Target, ribosomal protein bL9 of Ureaplasma urealyticum: MKVILLEDIANLGKKNDIVDVSDGYAKNFLIRQKKAVALTSKSQEVLNKDLAILQAQEQQAILDATLLKDELEQKPLHFFLKTNNLQTFGSISNKQIIDEINKDQKLVIKHMITKPHALGIGEHIVEISLHKKVIAKVNVIVSKE

Starting binder, a helical minibinder of 63 residues: MSEEVEKVYEEYKKIAEEKEKRLDRLIAQGNVEGAERVLDEITYMLASFFRYLRREREAAAAQ

The two are predicted to dock like this:
Amino acid sequence: MKVILLEDIANLGKKNDIVDVSDGYAKNFLIRQKKAVALTSKSQEVLNKDLAILQAQEQQAILDATLLKDELEQKPLHFFLKTNNLQTFGSISNKQIIDEINKDQKLVIKHMITKPHALGIGEHIVEISLHKKVIAKVNVIVSKE
Amino acid sequence: MSEEVEKVYEEYKKIAEEKEKRLDRLIAQGNVEGAERVLDEITYMLASFFRYLRREREAAAAQ
């Protein structure tokens, strides 16, 4: 029989998946334990409404992340490193980049920058994953002090 | 920035830090599915905060 999953179930499917299982497994475990409901015209209608809500929420999150991406890309970050005539002392890390962005109340977290950075003097592009579908390419300028 | 916006920012920051600690634990445990779910929660929450911040900036500009 076909059922709609109410939660993620290992080796079977994710929440809101429609899966075909034996009638005994469905009735005696999944439905009894409230881990699934039988697929009916009513439960399909509820599922379709819930999926439409989730899709609308996803589209809104993408829009919001895109606006944040545009704002971040308009404002290059500036850092300074000490040098002498022969060498540069230190480098700019992911933590420093995040801390600088968040001075303007952006709430970027460390997991949004997946590549390790140790930036020297020059111009750099740092990618920040604001959403699975939205990546900001932030210009970072490191200058001599 | 207004005192109210700063309070909301600090609330979101606190929640994000708590979720980030949970994310770190899930990654250390090798729980990829749990980590992905928490990362999605954080991403959704931060997008919501940025929408709030935009609305506050628009309201301030209208005064």

The site spans the target's helix around Asp64 to Glu71, the stretch from Asn102 to Met112, and a strand around Leu130. Nothing here was assayed: all structures and binding effects are model predictions. Mutations are always in the binder, and each variant is made from and compared with the running best.

## Variant 1

How does Thr43Gln affect affinity?

Prediction: Affinity increases. In the binder's second helix, Thr43 only grazes the target's Leu130 and His131. The longer glutamine packs against Leu130 and hydrogen-bonds to the backbone of target Ser129, plausibly anchoring the helix to that strand. This becomes the running best.

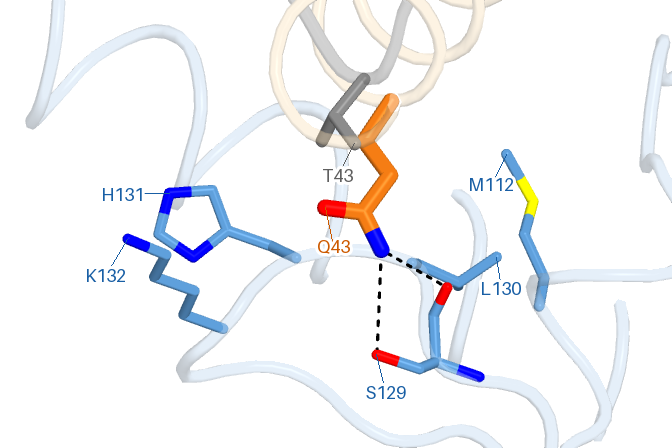
Thr43Gln near target Ser129 and Leu130, with the old side chain gray, the new one orange and target residues blue. Each close-up shows one of several predicted models, with close polar atoms joined by dashes; the text counts only contacts that most of the models share.

## Variant 2

Briefly: Ile42Pro with Leu46Phe, and binding?

Prediction: They impair it severely, leaving no reliable pose. Ile42 had rested on target Ile109, and Leu46 on target Leu68, Leu107 and Met112. Proline may disrupt the second helix and phenylalanine may crowd this hydrophobic patch; neither is tested alone.

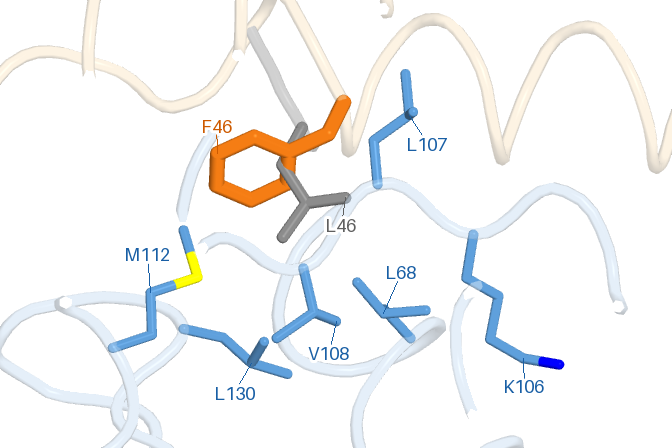
Leu46Phe near target Leu68, Leu107 and Met112.

## Variant 3

Do Glu20Leu and Arg51Lys weaken or strengthen the binder's grip?

Prediction: They weaken it greatly, and the model cannot place the binder confidently. Glu20, in the first helix, had lain against target Ile109 and His111, while Arg51 formed a salt bridge with target Asp64. Either change could be responsible.

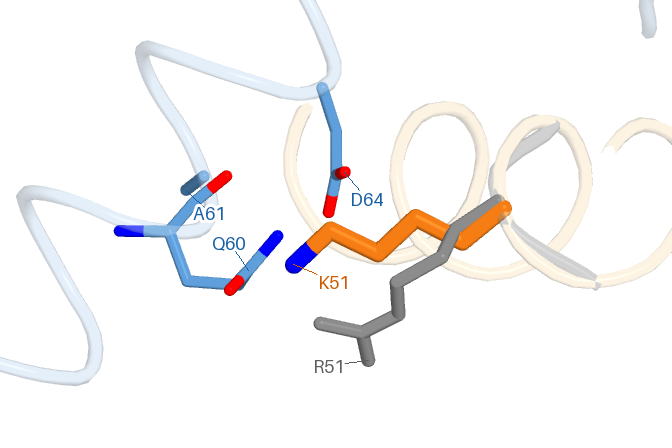
Arg51Lys, laid onto the earlier design's pose, near target Gln60, Ala61 and Asp64.

## Variant 4

If the running best acquires Phe49Lys and Arg54Tyr, which way does binding move?

Prediction: Probably nowhere. Lys49 gives up phenylalanine's packing on target Gln105 and Leu107. Tyr54 still touches target Leu67 but loses the salt bridge to Asp64. New contacts between the first helix and target Lys106 may compensate. Neither mutation is kept.

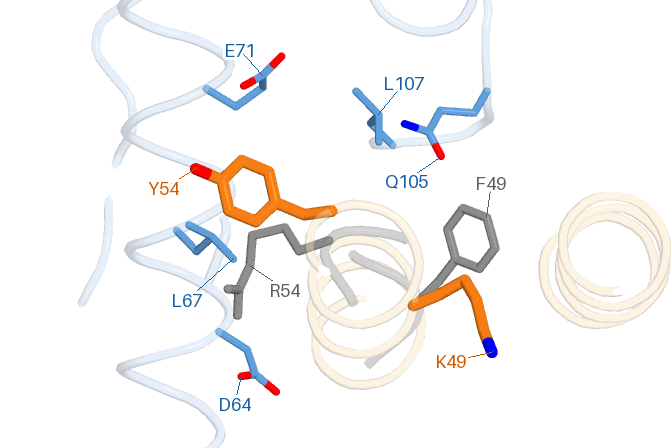
Arg54Tyr and Phe49Lys near target Asp64, Leu67, Gln105 and Leu107.

## Variant 5

What do Leu23Ala and Leu46Ala do to affinity?

Prediction: Affinity increases. Position 23 lets go of target His111, and position 46 keeps only Leu107 of its hydrophobic partners. Meanwhile, binder Tyr9 and Glu20 gain hydrogen bonds to the target backbone at Asn102 and Lys110, respectively. Smaller side chains may let the helices settle differently. Both mutations carry forward.

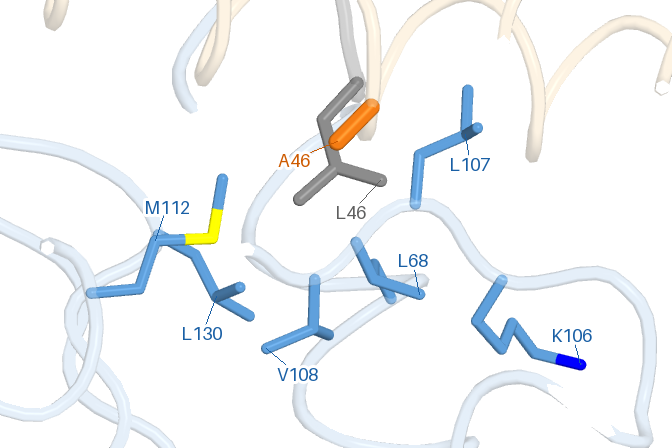
Leu46Ala near target Leu68, Leu107 and Met112.

## Variant 6

In short: Phe50Leu and binding?

Prediction: It impairs binding severely, and no dependable pose emerges. Phe50 had packed against target Leu67, Leu68, Glu71 and Lys106. Leucine is also hydrophobic, so the ring's size and flat shape probably matter.

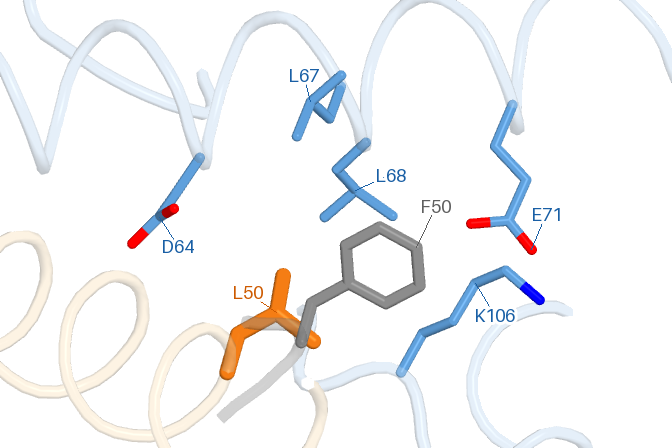
Phe50Leu near target Leu67, Leu68, Glu71 and Lys106.

## Variant 7

Would Ile27Val with Arg51Lys loosen or tighten the grip?

Prediction: They loosen it. Valine loses isoleucine's faint touch on target His111, while Lys51 preserves the salt bridge to Asp64. Binder Glu6 and Tyr9 lose hydrogen bonds to the target's Gln105 and Asn102. Both Arg51Lys variants fare worse, but neither isolates that mutation.

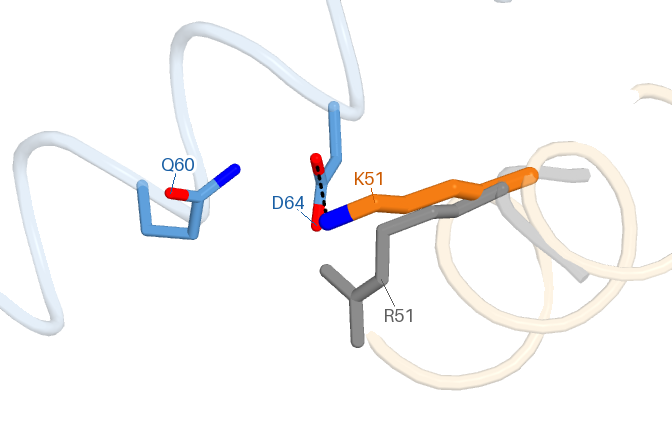
Arg51Lys near target Gln60 and Asp64.

## Variant 8

Suppose the running best acquires Ala23Leu and Leu53Arg: where does binding go?

Prediction: Upward, most likely. The restored Leu23 packs on target His111 again. Leu53 had only skimmed the target's loop, whereas arginine forms salt bridges with Glu71 and Asp104 and hydrogen bonds to Gln105 and the Asp104 backbone. These acidic partners seem to outweigh repulsion from nearby Lys106, though Leu23 may share the credit. Both mutations are kept.

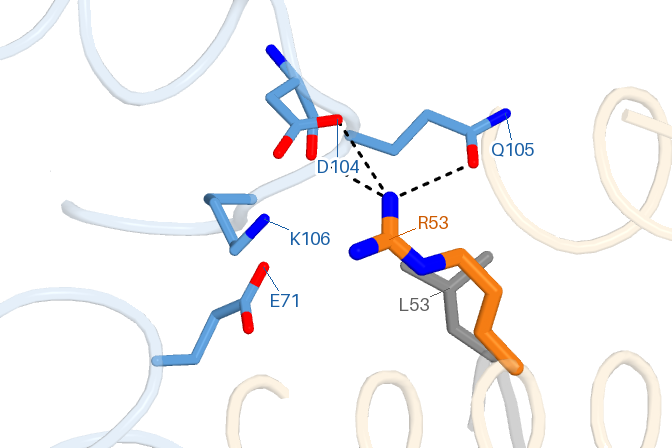
Leu53Arg near target Glu71, Asp104, Gln105 and Lys106.

## Variant 9

How does affinity respond to Glu6Lys with Phe49Tyr?

Prediction: Affinity decreases. Lys6 loses glutamate's marginal contact with target Gln105, and Tyr49 keeps Leu107 but also leaves Gln105. Binder Tyr9 loses its hydrogen bonds to the target backbone, suggesting a poorer fit along this loop.

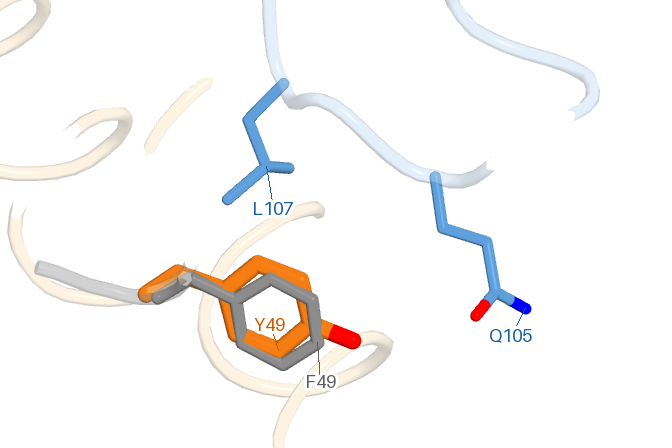
Phe49Tyr near target Gln105 and Leu107.

## Variant 10

Briefly: Ile27Arg and binding?

Prediction: It impairs binding. Both side chains merely brush target His111, so local contacts do not explain the decline. Farther along the first helix, Tyr9 again loses its hydrogen bonds, which may reflect a shift of that helix.

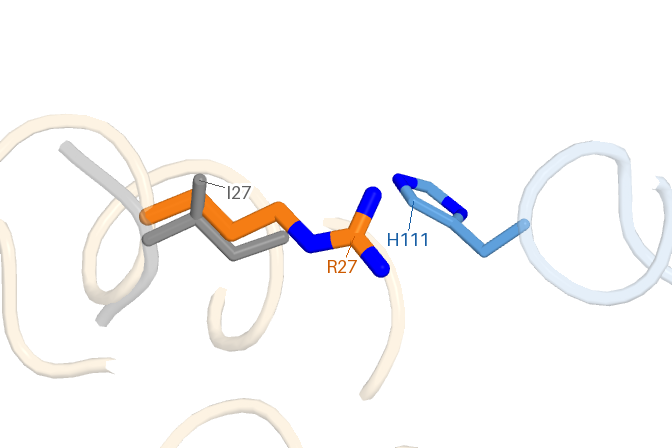
Ile27Arg near target His111.

## Variant 11

Do Tyr9Phe and Leu23Ser strengthen or weaken the grip?

Prediction: They weaken it greatly. Phe9 still packs on the target but lacks the hydroxyl for bonding to the backbone of Asn102 and Lys106. Ser23 leaves target His111. Since position 23 also loses that contact in the improved Variant 5, the missing hydroxyl is the likelier cause, though it is not isolated.

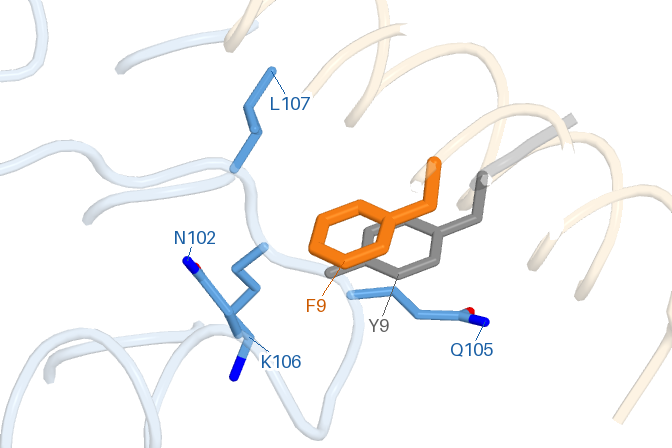
Tyr9Phe near target Asn102, Gln105, Lys106 and Leu107.

## Variant 12

If the running best acquires Ser48Arg, which way does binding move?

Prediction: It probably stays flat. Neither side chain makes lasting contact with the target, so the added charge apparently finds no partner. Ser48 stays.

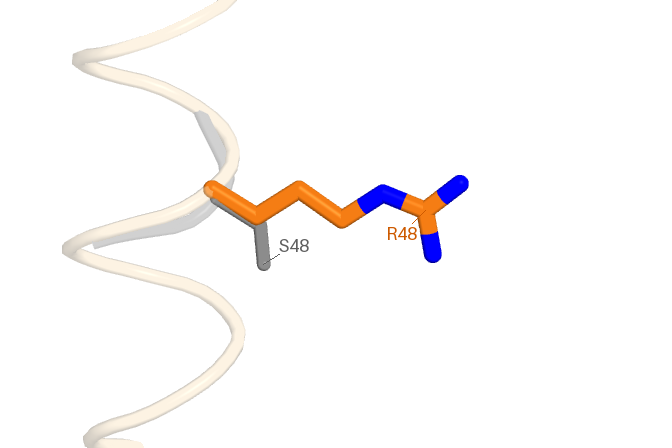
Ser48Arg, with no target residue close enough to draw.

## Variant 13

What effect do Lys7Arg and Arg54Lys have on affinity?

Prediction: No discernible effect. Both swaps preserve charge. Position 7 stays clear of the target, and position 54 loses only a glancing contact with target Leu67. Neither is adopted.

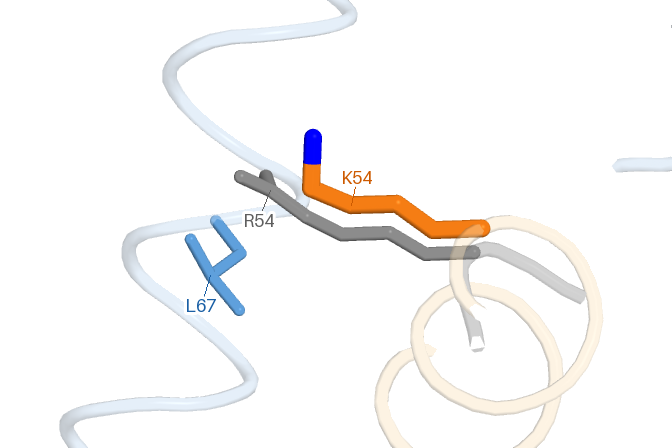
Arg54Lys near target Leu67.

## Variant 14

In short: Tyr44Arg with Arg54Lys, and binding?

Prediction: No effect. Tyr44 has no stable target partner, whereas arginine pairs with Glu58 and packs on Ala61. Lys54 leaves target Leu67, and binder Tyr9 and Arg53 lose some polar contacts, possibly offsetting the gain. The running best stands.

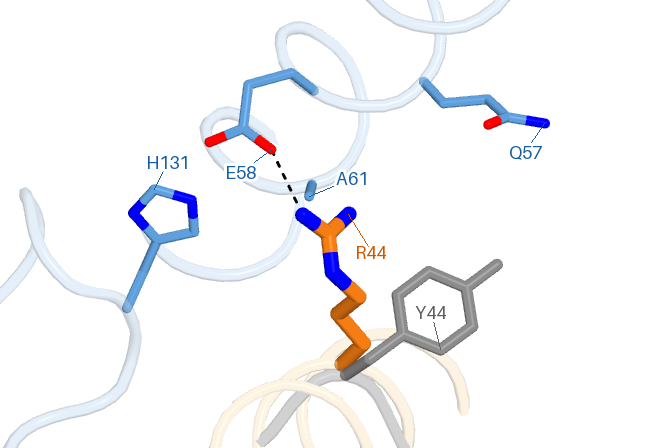
Tyr44Arg near target Glu58 and Ala61.

## Variant 15

Would Ala16Leu with Tyr44Arg weaken or strengthen the grip?

Prediction: Neither; it is essentially unchanged. Leu16 reaches target Leu107, which alanine does not, and Arg44 again pairs with target Glu58. Binder Gln43 loses its packing on target Met112, so contacts may simply be traded. Both mutations are dropped.

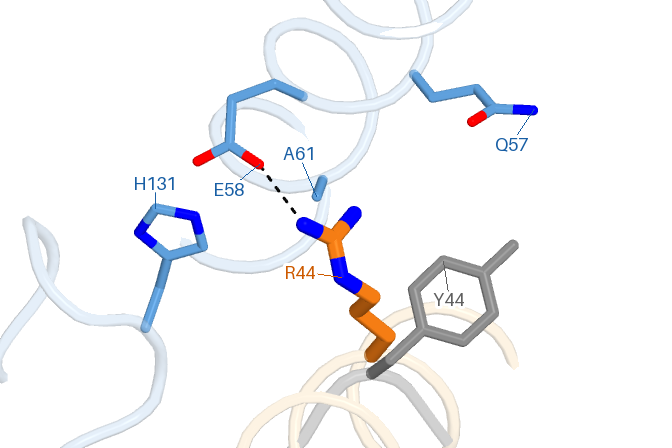
Tyr44Arg beside target Gln57, Glu58 and Ala61.

## Variant 16

Suppose the running best acquires Arg54Lys alone: where does binding go?

Prediction: Probably nowhere. Lysine grazes target Leu67 just as arginine does. Binder Arg53 loses its salt bridge to target Glu71, so that particular pairing appears dispensable. Arg54 stays.

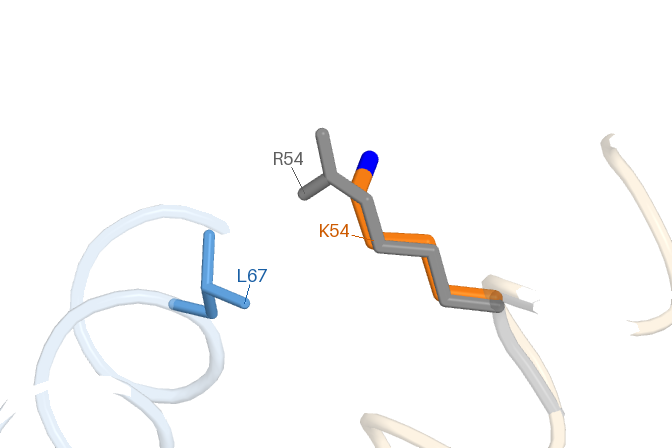
Arg54Lys beside target Leu67.

## Variant 17

How does Tyr44Arg alone affect affinity?

Prediction: No discernible effect. Arginine again adds a salt bridge to target Glu58. At the rim of the interface, such a pair may gain little over contact with water. Tyr44 stays.

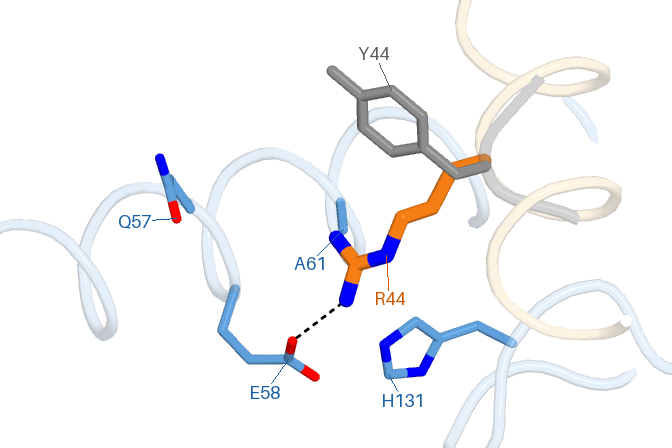
Tyr44Arg near target Glu58 and His131.

## What the target favors

The best design is Variant 8, carrying Thr43Gln, Leu46Ala and Leu53Arg. It has a confidently modelled interface and is predicted to bind far better than the starting binder.

Final sequence: MSEEVEKVYEEYKKIAEEKEKRLDRLIAQGNVEGAERVLDEIQYMAASFFRYRRREREAAAAQ

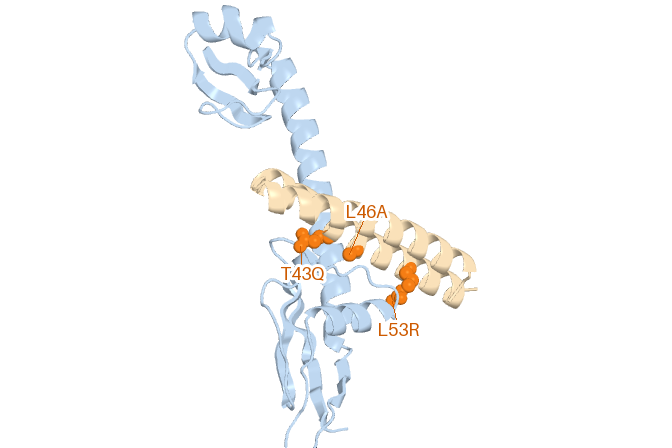
The final complex, with the target pale blue, the binder pale orange and side chains that differ from the start as orange spheres.

The predictions favor an aromatic ring at binder position 50, against target Leu67 and Leu68, and glutamine at 43, reaching the target's strand at Ser129. From variants with paired mutations, they also favor tyrosine at 9 for hydrogen bonds to the target backbone, a small residue at 46 beside target Leu107, and arginine at 53 facing target Asp104.

Around these, the modelled binder packs Ile42 and Glu20 on target Ile109, Leu23 on His111 and Phe49 on Leu107. Its Asp24 and Arg51 form salt bridges with target Lys110 and Asp64, respectively.

The predictions argue against leucine at 50 and arginine at 27. Less certainly, they disfavor removing the Tyr9 hydroxyl, placing proline at 42 or extra bulk at 46, and replacing Glu20 or Arg51. The changes tried at 7, 16, 44, 48 and 54 bring no predicted gain, even where they add a salt bridge.